Designing a minibinder against a Bacteroidota acetyltransferase

The target is an acetyltransferase (GNAT) domain-containing protein from Bacteroidota.

Target sequence: MITISNFNKSDQREAKNFVLNIQNVEFLLGFTEAEQPDLGDLEKFYSNGGFWVAKTDNEIIGTIGLQRLNDSNGILRKMFVKKEYRGKAFGISQQLFDTLIDFAKANEIKNIWLDTPGIATASHKFYERNGFRPADKTNLPQGYVYPDRNSKIYTRTIN

Starting binder sequence: NLQEYIREGAEIAKRLFRDDISDDEEERYADEMEELMDEIEEELAALAAEISASSGRSRAALEREYNALRAYLRYLKIMVSPFEF

Predicted complex (target, then binder):
């Protein structure tokens, strides 16, 4: 049975290793923990927002995080699903996303932001299907930090 | 064989990201892309074994081929995965 729940402090090591394994073993990205401020202490980093995990058989198989920048704006981060559990048949990416959106609504976070590589076509489709639209980098909320490269920026207004 | 993989990947991507794609078609072309990526992973494993058994200019040429194919695989994975990277 697959469940989605709030991150628990006891999940810290497993969640960190899950993300790094997808990034580095599966996707060959070469990202370090040191380069990712959230991975060292997920509870602290996401304390004003939320971090959620999908589990089956007590194993983490998916993650998503919402970093709250200010009263009205949040950043979607670290949405990953284990390879064996991907696809519309399981719908785990959608369930994780819907959980994040429900939290944003309940906590009056009005805008969700993210940036994604220009080549990440499936990501573009997923976000657009879920009500995100492209945004210009001149419209980013104060405090948003992103790499200066050909990344596409997406935002969704939460009603 | 990299050019052949690039040609195949581009065709699958064109079909997969068509605006009017049905759910059944999307699943089919996503499966085709996964099969292509699996083929590329098998080729990378074969090249790694060949590199281990080689030296000199032959090894250097194999390493260039390995690196180019690995970069293409990474590109495909990023293109087709709806994750926050």
């Amino acid at each position: 049975m697959i469940t989605i729940s709030n991150f628990n402090k006891s999940d810290q090591r497993e969640a960190k290793n899950f993300v790094l394994n997808i990034q580095n073993v599966e996707f060959l990205l070469g990202f370090t923990e040191a380069e990712q401020p959230d991975l060292g202490d997920l509870e602290k980093f996401y304390s004003n927002g939320g971090f959620w995990v999908a589990k089956t058989d007590n194993e983490i198989i998916g993650t998503i995080g919402l970093q709250r920048l200010n009263d009205s704006n949040g950043i979607l981060r670290k949405m990953f699903v284990k390879k064996e559990y991907r696809g519309k048949a399981f719908g785990i990416s959608q369930q994780l996303f819907d959980t994040l959106i429900d939290f944003a609504k309940a906590n009056e976070i009005k805008n969700i932001w993210l940036d994604t590589p220009g080549i990440a076509t499936a990501s573009h489709k997923f976000y657009e299907r879920n009500g995100f639209r492209p945004a210009d980098k001149t419209n980013l909320p104060q405090g948003y930090v992103y790499p200066d490269r050909n990344s596409k920026i997406y935002t969704r207004t939460i009603n | 064989n990299l050019q052949e993989y690039i040609r195949e990947g581009a065709e699958i991507a064109k079909r997969l990201f068509r605006d009017d794609i049905s759910d059944d078609e999307e699943e089919r072309y996503a499966d085709e892309m996964e099969e292509l990526m699996d083929e590329i992973e098998e080729e990378l494993a074969a090249l790694a074994a060949e590199i281990s058994a080689s030296s000199g200019r032959s090894r250097a040429a194999l390493e260039r081929e390995y690196n180019a194919l690995r970069a293409y695989l990474r590109y495909l994975k990023i293109m087709v995965s709806p994750f926050e990277f």

All structures and binding effects described here are computed predictions, not measurements.

Variant 1. The binder receives p.Phe17Tyr and p.Phe83Leu. Phe17, in helix 1, rests on target Thr121, Ala122 and Lys125; Phe83, in the C-terminal loop, touches target Phe27, Met79, Phe80, Val81 and Arg86. Predicted affinity is about the same, so the starting design stays. Tyr17 keeps its packing, while Leu83 retains only Phe27 and Phe80 plus a backbone hydrogen bond to target Ser123. The large ring at 83 seems dispensable.

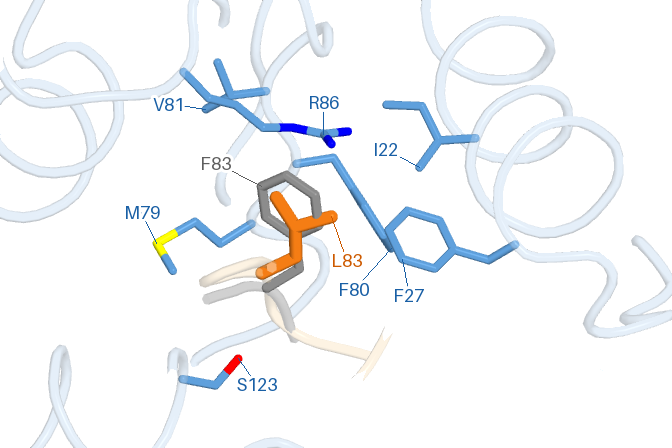
The p.Phe83Leu site with target Phe27, Phe80 and Ser123, showing the old side chain in gray, the new one in orange and target residues in blue. Only one of the repeated predictions is pictured each time, with dashes for its possible hydrogen bonds; the description keeps to bonds found in a majority of the models.

Variant 2. In helix 2, p.Asp38Tyr replaces an acid that only grazes target Lys83. Computed binding is essentially unchanged, and the mutation is dropped. Tyr38 finds no lasting partner, so its ring apparently adds nothing.

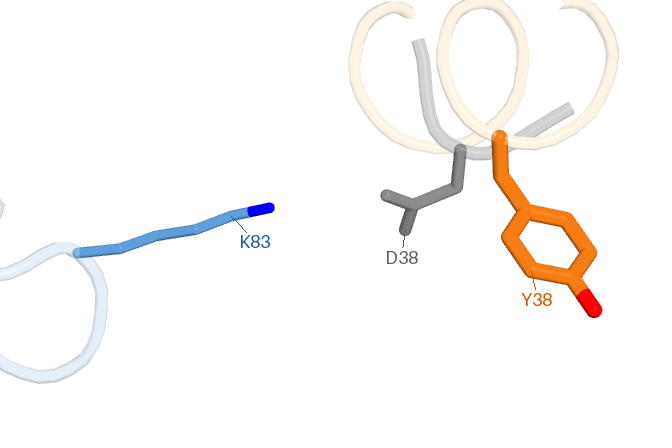
The p.Asp38Tyr site beside target Lys83.

Variant 3. This variant pairs p.Met79Lys, at the end of helix 3, with p.Ser81Leu in the following loop. Met79 hydrogen-bonds through its backbone to target Thr121 and Ala122; Ser81 touches target Phe27 and makes a backbone bond to Ser123. Predicted affinity is higher, making this the best design so far. Lys79 keeps the backbone bonds and adds a hydrogen bond to Thr121. Leu81 loses the Ser123 bond but packs on target Phe27 and Arg86, and binder Asp38 now forms a salt bridge with target Lys83. Either mutation could be responsible.

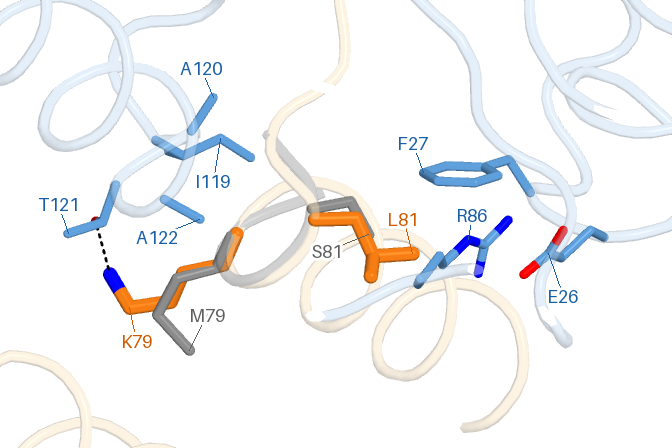
The p.Met79Lys and p.Ser81Leu sites with target Phe27, Arg86, Thr121 and Ala122.

Variant 4. Helix 2 takes p.Glu26Tyr and p.Glu34Asp, where the glutamates form salt bridges with target Lys88 and Lys83, respectively. Computed binding goes down, and variant 3 remains the best design so far. Neither new residue holds a contact. Tyrosine lacks the charge and aspartate may lack the reach, though their costs cannot be separated.

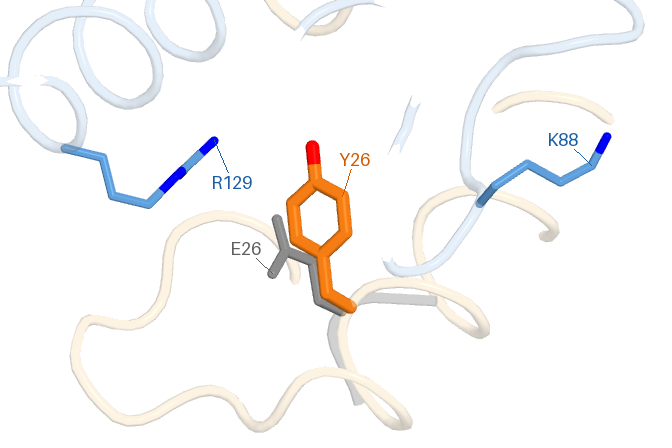
The p.Glu26Tyr site with target Lys88 and Arg129.

Variant 5. Two charges are reversed by p.Glu34Arg and p.Lys77Glu. Glu34 pairs with target Lys83, while Lys77, in helix 3, lies against target Glu26 and Phe27 and hydrogen-bonds to the Glu26 backbone. Predicted affinity is far lower, and both are discarded. No reliable bound arrangement emerges, so the new contacts are unknown. Repulsion is plausible, since each mutation puts a charge where the target offers the same sign.

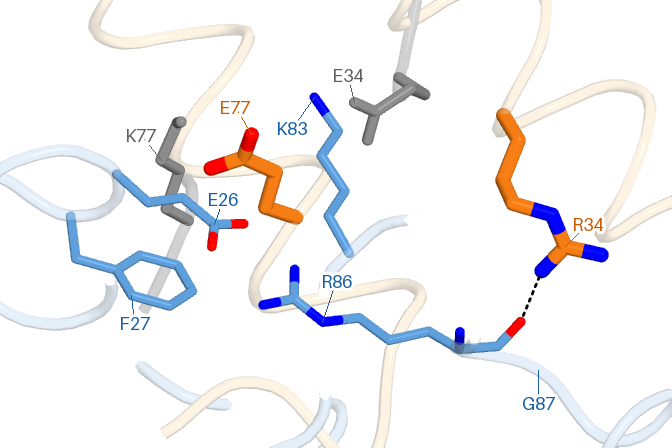
The p.Lys77Glu and p.Glu34Arg sites with target Glu26, Phe27 and Lys83.

Variant 6. Here p.Glu32Arg, p.Glu84Trp and p.Phe85Asn come together. Glu32, in helix 2, has no stable target contact. In the C-terminal loop, Glu84 packs on target Leu76, Arg77 and Met79, pairs its backbone with Lys78 and Met79, and sits near the like-charged Asp115. Phe85 lies on target Leu29, Phe31 and Phe80. Computed binding goes down, so none is kept. Arg32 remains unengaged, Trp84 touches only Leu76, and Asn85 merely brushes the target. Lost backbone pairing and lost hydrophobic packing may both matter.

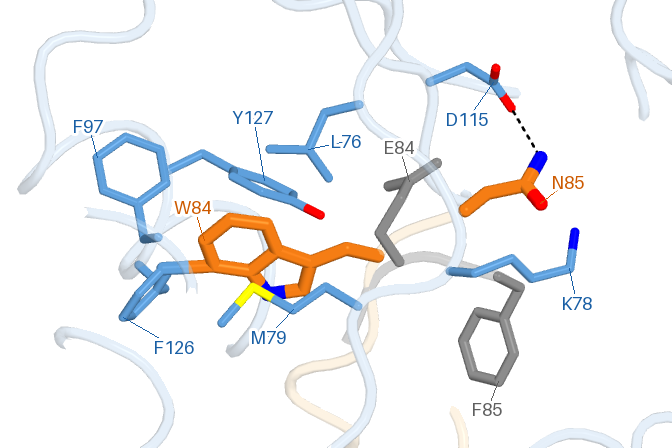
The p.Glu84Trp and p.Phe85Asn sites with target Leu76, Lys78, Met79 and Asp115.

Variant 7. On its own, p.Glu84Phe replaces the acid that pairs with the target's Lys78–Met79 backbone near Asp115. Predicted affinity is lower, leaving variant 3 in place. Phe84 settles elsewhere, on target Phe27, Leu29 and Pro117, without the backbone bonds. Removing the like charge apparently cannot make up for leaving the original site.

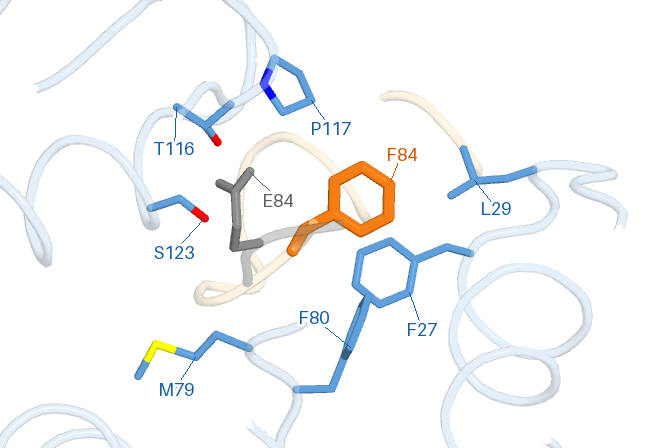
The p.Glu84Phe site with target Phe27, Leu29 and Pro117.

Variant 8. The C-terminal loop receives p.Leu81Thr, p.Phe83His and p.Glu84Gln. Leu81 touches target Phe27 and Arg86, Phe83 touches target Phe27 and Phe80, and Glu84 lies along target Leu76 to Met79. Computed binding goes up, and this becomes the best design so far. Thr81 and His83 preserve the packing, and His83 adds a backbone hydrogen bond to target Tyr127. Gln84 keeps the backbone pairing, reaches target Leu114, and hydrogen-bonds to Tyr127 and the Asp115 backbone. A neutral amide can donate hydrogen bonds and avoids repelling Asp115, which may explain the gain, although the mutations are not separated.

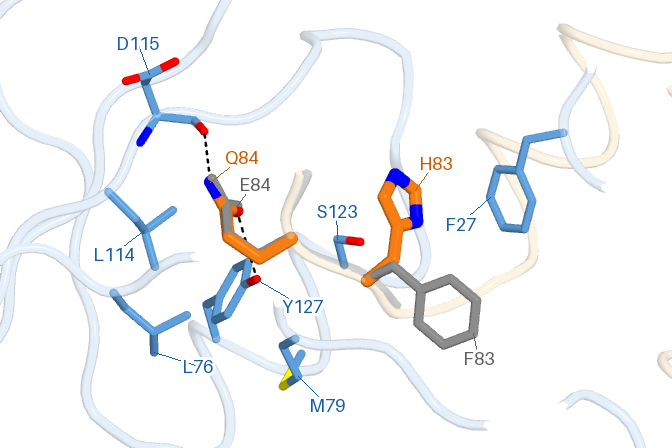
The p.Glu84Gln and p.Phe83His sites with target Phe27, Leu114, Asp115 and Tyr127.

Variant 9. The mutation p.Gln84Val removes the amide that bonds to target Asp115 and Tyr127. Predicted affinity is lower, so glutamine stays. Val84 touches only target Phe27 and loses the backbone pairing, while binder His83 shifts toward target Met79 and Ser93. A short, branched, nonpolar side chain seems unable to hold the loop in position.

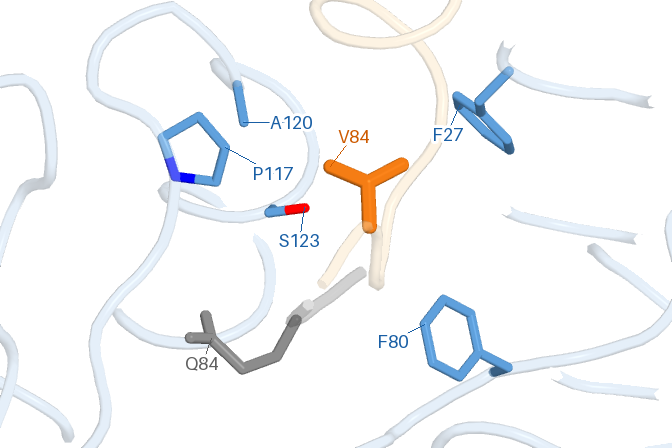
The p.Gln84Val site with target Phe27, Phe80 and Pro117, with the old binder laid onto the new pose.

Variant 10. With p.Lys79Glu, an acid replaces the lysine that bonds to target Thr121 and Ala122. Computed binding goes down sharply, and Lys79 is retained. No trustworthy complex is predicted, so contacts cannot explain the result. Because neutral methionine also works here, the negative charge may be more to blame than the missing lysine.

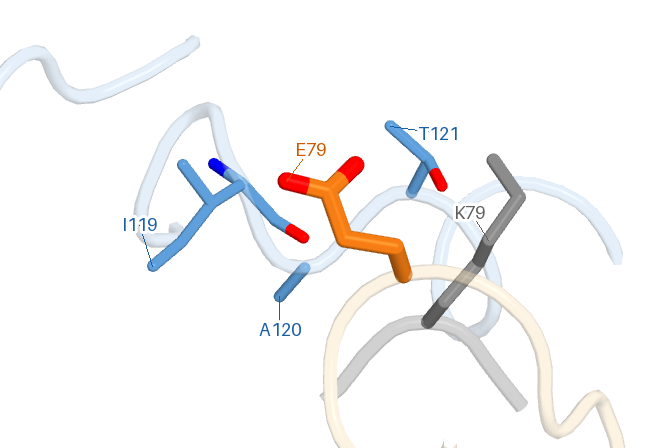
The p.Lys79Glu site with target Ile119, Ala120 and Thr121.

Variant 11. This variant combines p.Glu34Ile, p.His83Ser and p.Gln84Asn. Glu34 pairs with target Lys83, His83 packs on target Phe27 and Phe80, and Gln84 bonds to target Asp115 and Tyr127. Predicted affinity holds about level, and variant 8 stays. Ile34 loses the salt bridge, though binder Glu26 gains one with target Arg129. Ser83 loses Phe27 but keeps its backbone bonds, and Asn84 preserves glutamine's hydrogen bonds. That network may matter more than side-chain size at 83 or the salt bridge at 34.

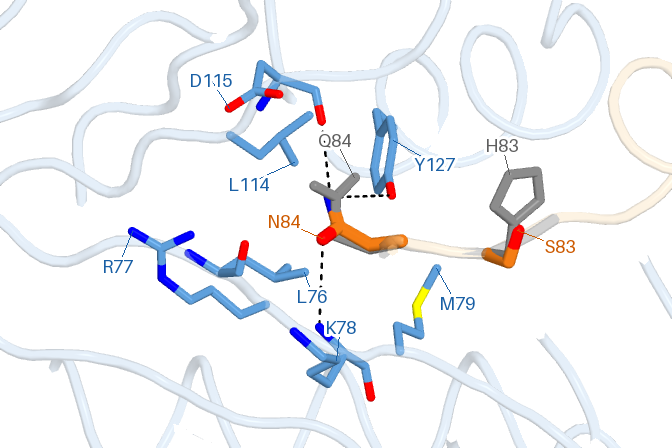
The p.Gln84Asn and p.His83Ser sites with target Lys78, Met79, Asp115 and Tyr127.

Variant 12. In the C-terminal loop, p.Pro82Val replaces a proline resting on target Ala122. Computed binding goes up, and Val82 joins the best design so far. It packs on both Ala122 and target Phe126, while binder His83 gains a further hydrogen bond to target Ser123 and Phe85 reaches target Pro117. Valine probably fits this nonpolar patch better, and removing the proline ring may let neighboring residues settle.

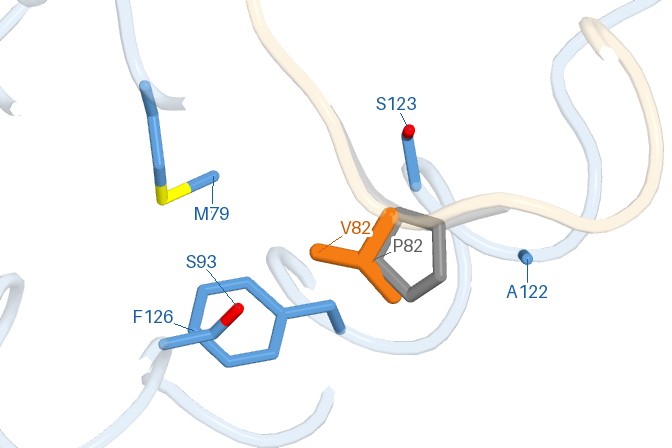
The p.Pro82Val site with target Ala122, Ser123 and Phe126.

Variant 13. The mutations are p.Glu11Ala, p.Lys77Ile and p.Thr81Val. Glu11, in helix 1, has no regular partner. Lys77 bonds to the backbone of target Glu26, and Thr81 packs on target Phe27 and Arg86, with a backbone bond to Ser123. Predicted affinity is much lower, so variant 12 stands. Ala11 stays unengaged, Ile77 packs on target Phe27 and Leu28, and Val81 keeps only Phe27. Both hydrogen bonds vanish. Since Leu81 does without the Ser123 bond in variant 3, losing Lys77 is the likelier cause, though it is not isolated.

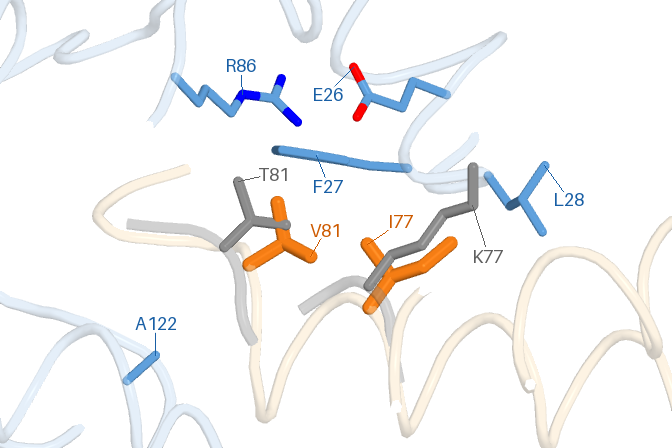
The p.Thr81Val and p.Lys77Ile sites with target Glu26, Phe27, Leu28 and Arg86.

Variant 14. Through p.Gln84Trp, a large ring replaces the amide bonded to target Asp115 and Tyr127. Computed binding goes down, and the mutation is set aside. Trp84 stays in the site, against target Leu76, Lys78, Met79 and Leu114, but loses both those bonds and the backbone pairing with Lys78. Bulk appears to be a poor substitute for well-placed polar groups.

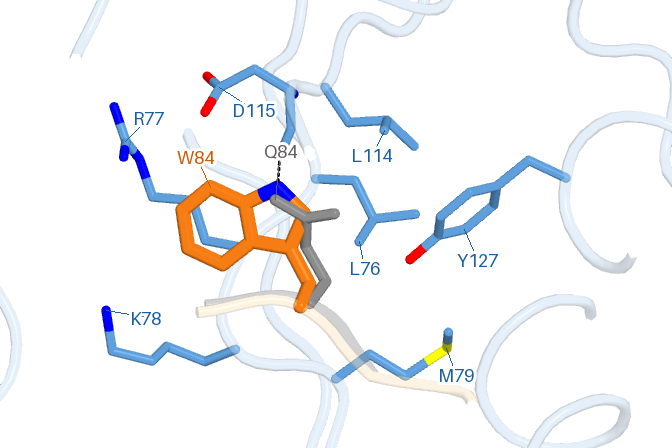
The p.Gln84Trp site with target Leu76, Met79, Leu114, Asp115 and Tyr127.

Variant 15. Here p.Glu26Asp shortens the acid paired with target Lys88, and p.Leu73Trp enlarges a helix 3 residue touching target Leu28. Predicted affinity is lower, and neither is carried forward. Asp26 keeps its salt bridge, and Trp73 touches target Glu26 as well as Leu28. Binder Lys77 trades its bond to that glutamate's backbone for a salt bridge and comes near the like-charged target Arg86. The ring may be displacing Lys77, but the shorter acid could also contribute.

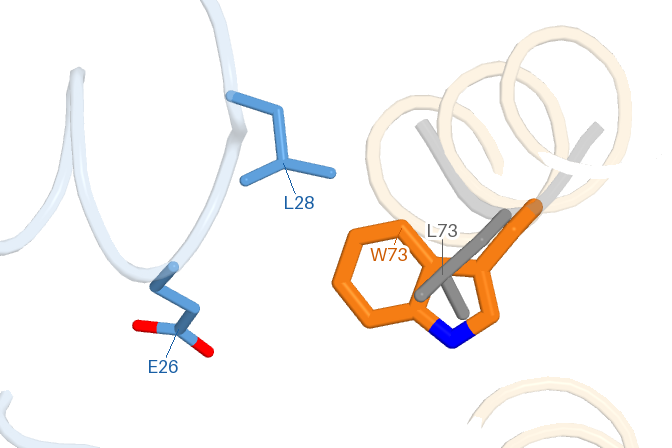
The p.Leu73Trp site with target Glu26 and Leu28.

Variant 16. In helix 3, p.Ile78Val trims a side chain lying on target Pro117, Ile119 and Ala120. Computed binding shows no clear change, and Ile78 stays. Valine keeps the same partners, suggesting that the extra methyl group contributes little.

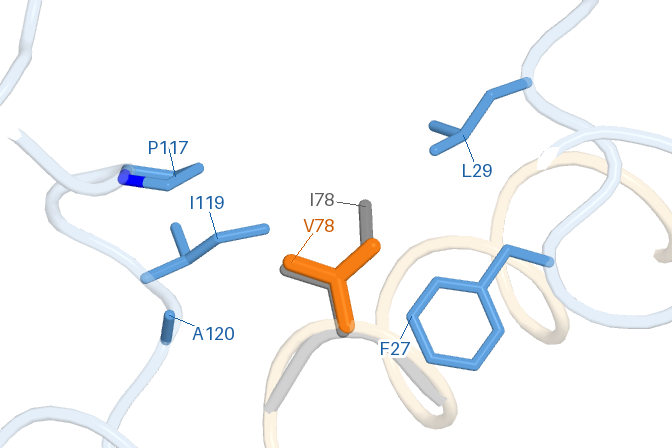
The p.Ile78Val site with target Pro117, Ile119 and Ala120.

The best design overall is variant 12, with far higher predicted affinity than the start and a confidently modelled interface. It carries p.Met79Lys, p.Ser81Thr, p.Pro82Val, p.Phe83His and p.Glu84Gln.

Final binder sequence: NLQEYIREGAEIAKRLFRDDISDDEEERYADEMEELMDEIEEELAALAAEISASSGRSRAALEREYNALRAYLRYLKIKVTVHQF

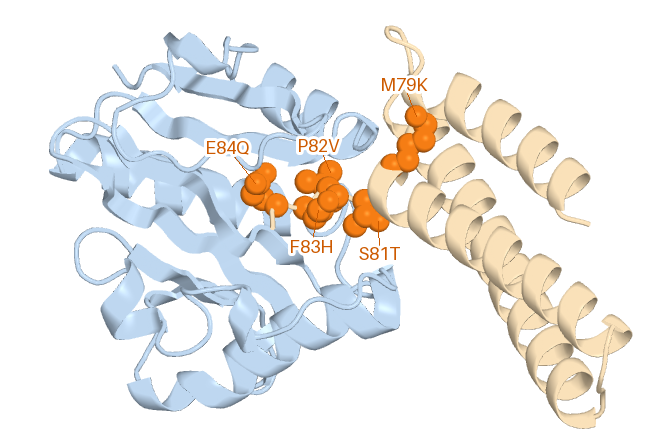
The whole final complex, with the target in pale blue, the binder in pale orange and the side chains that differ from the start as orange spheres.

The predictions favor an interface carried by the end of binder helix 3 and the C-terminal loop. Position 84 suits a neutral amide, glutamine or probably asparagine, that bonds to target Asp115 and Tyr127 while its backbone pairs with Lys78 and Met79. Valine is favored at 82, against target Ala122 and Phe126, whereas 83 tolerates varied side chains that preserve its backbone bond to target Ser123. Position 81 accommodates threonine or leucine against target Phe27 and Arg86, and 78 takes isoleucine or valine. Lysines at 77 and 79 and phenylalanine at 85 are worth keeping, although the evidence for 77 and 85 comes from combined mutations.

Helix 2 supplies acids facing target Lys83 and Lys88, of which Glu34 appears replaceable. The predictions argue against an acid at 79 and against valine or aromatic residues at 84. More tentatively, they disfavor charge reversal at 34 or 77, a nonpolar residue at 77 and extra bulk at 73.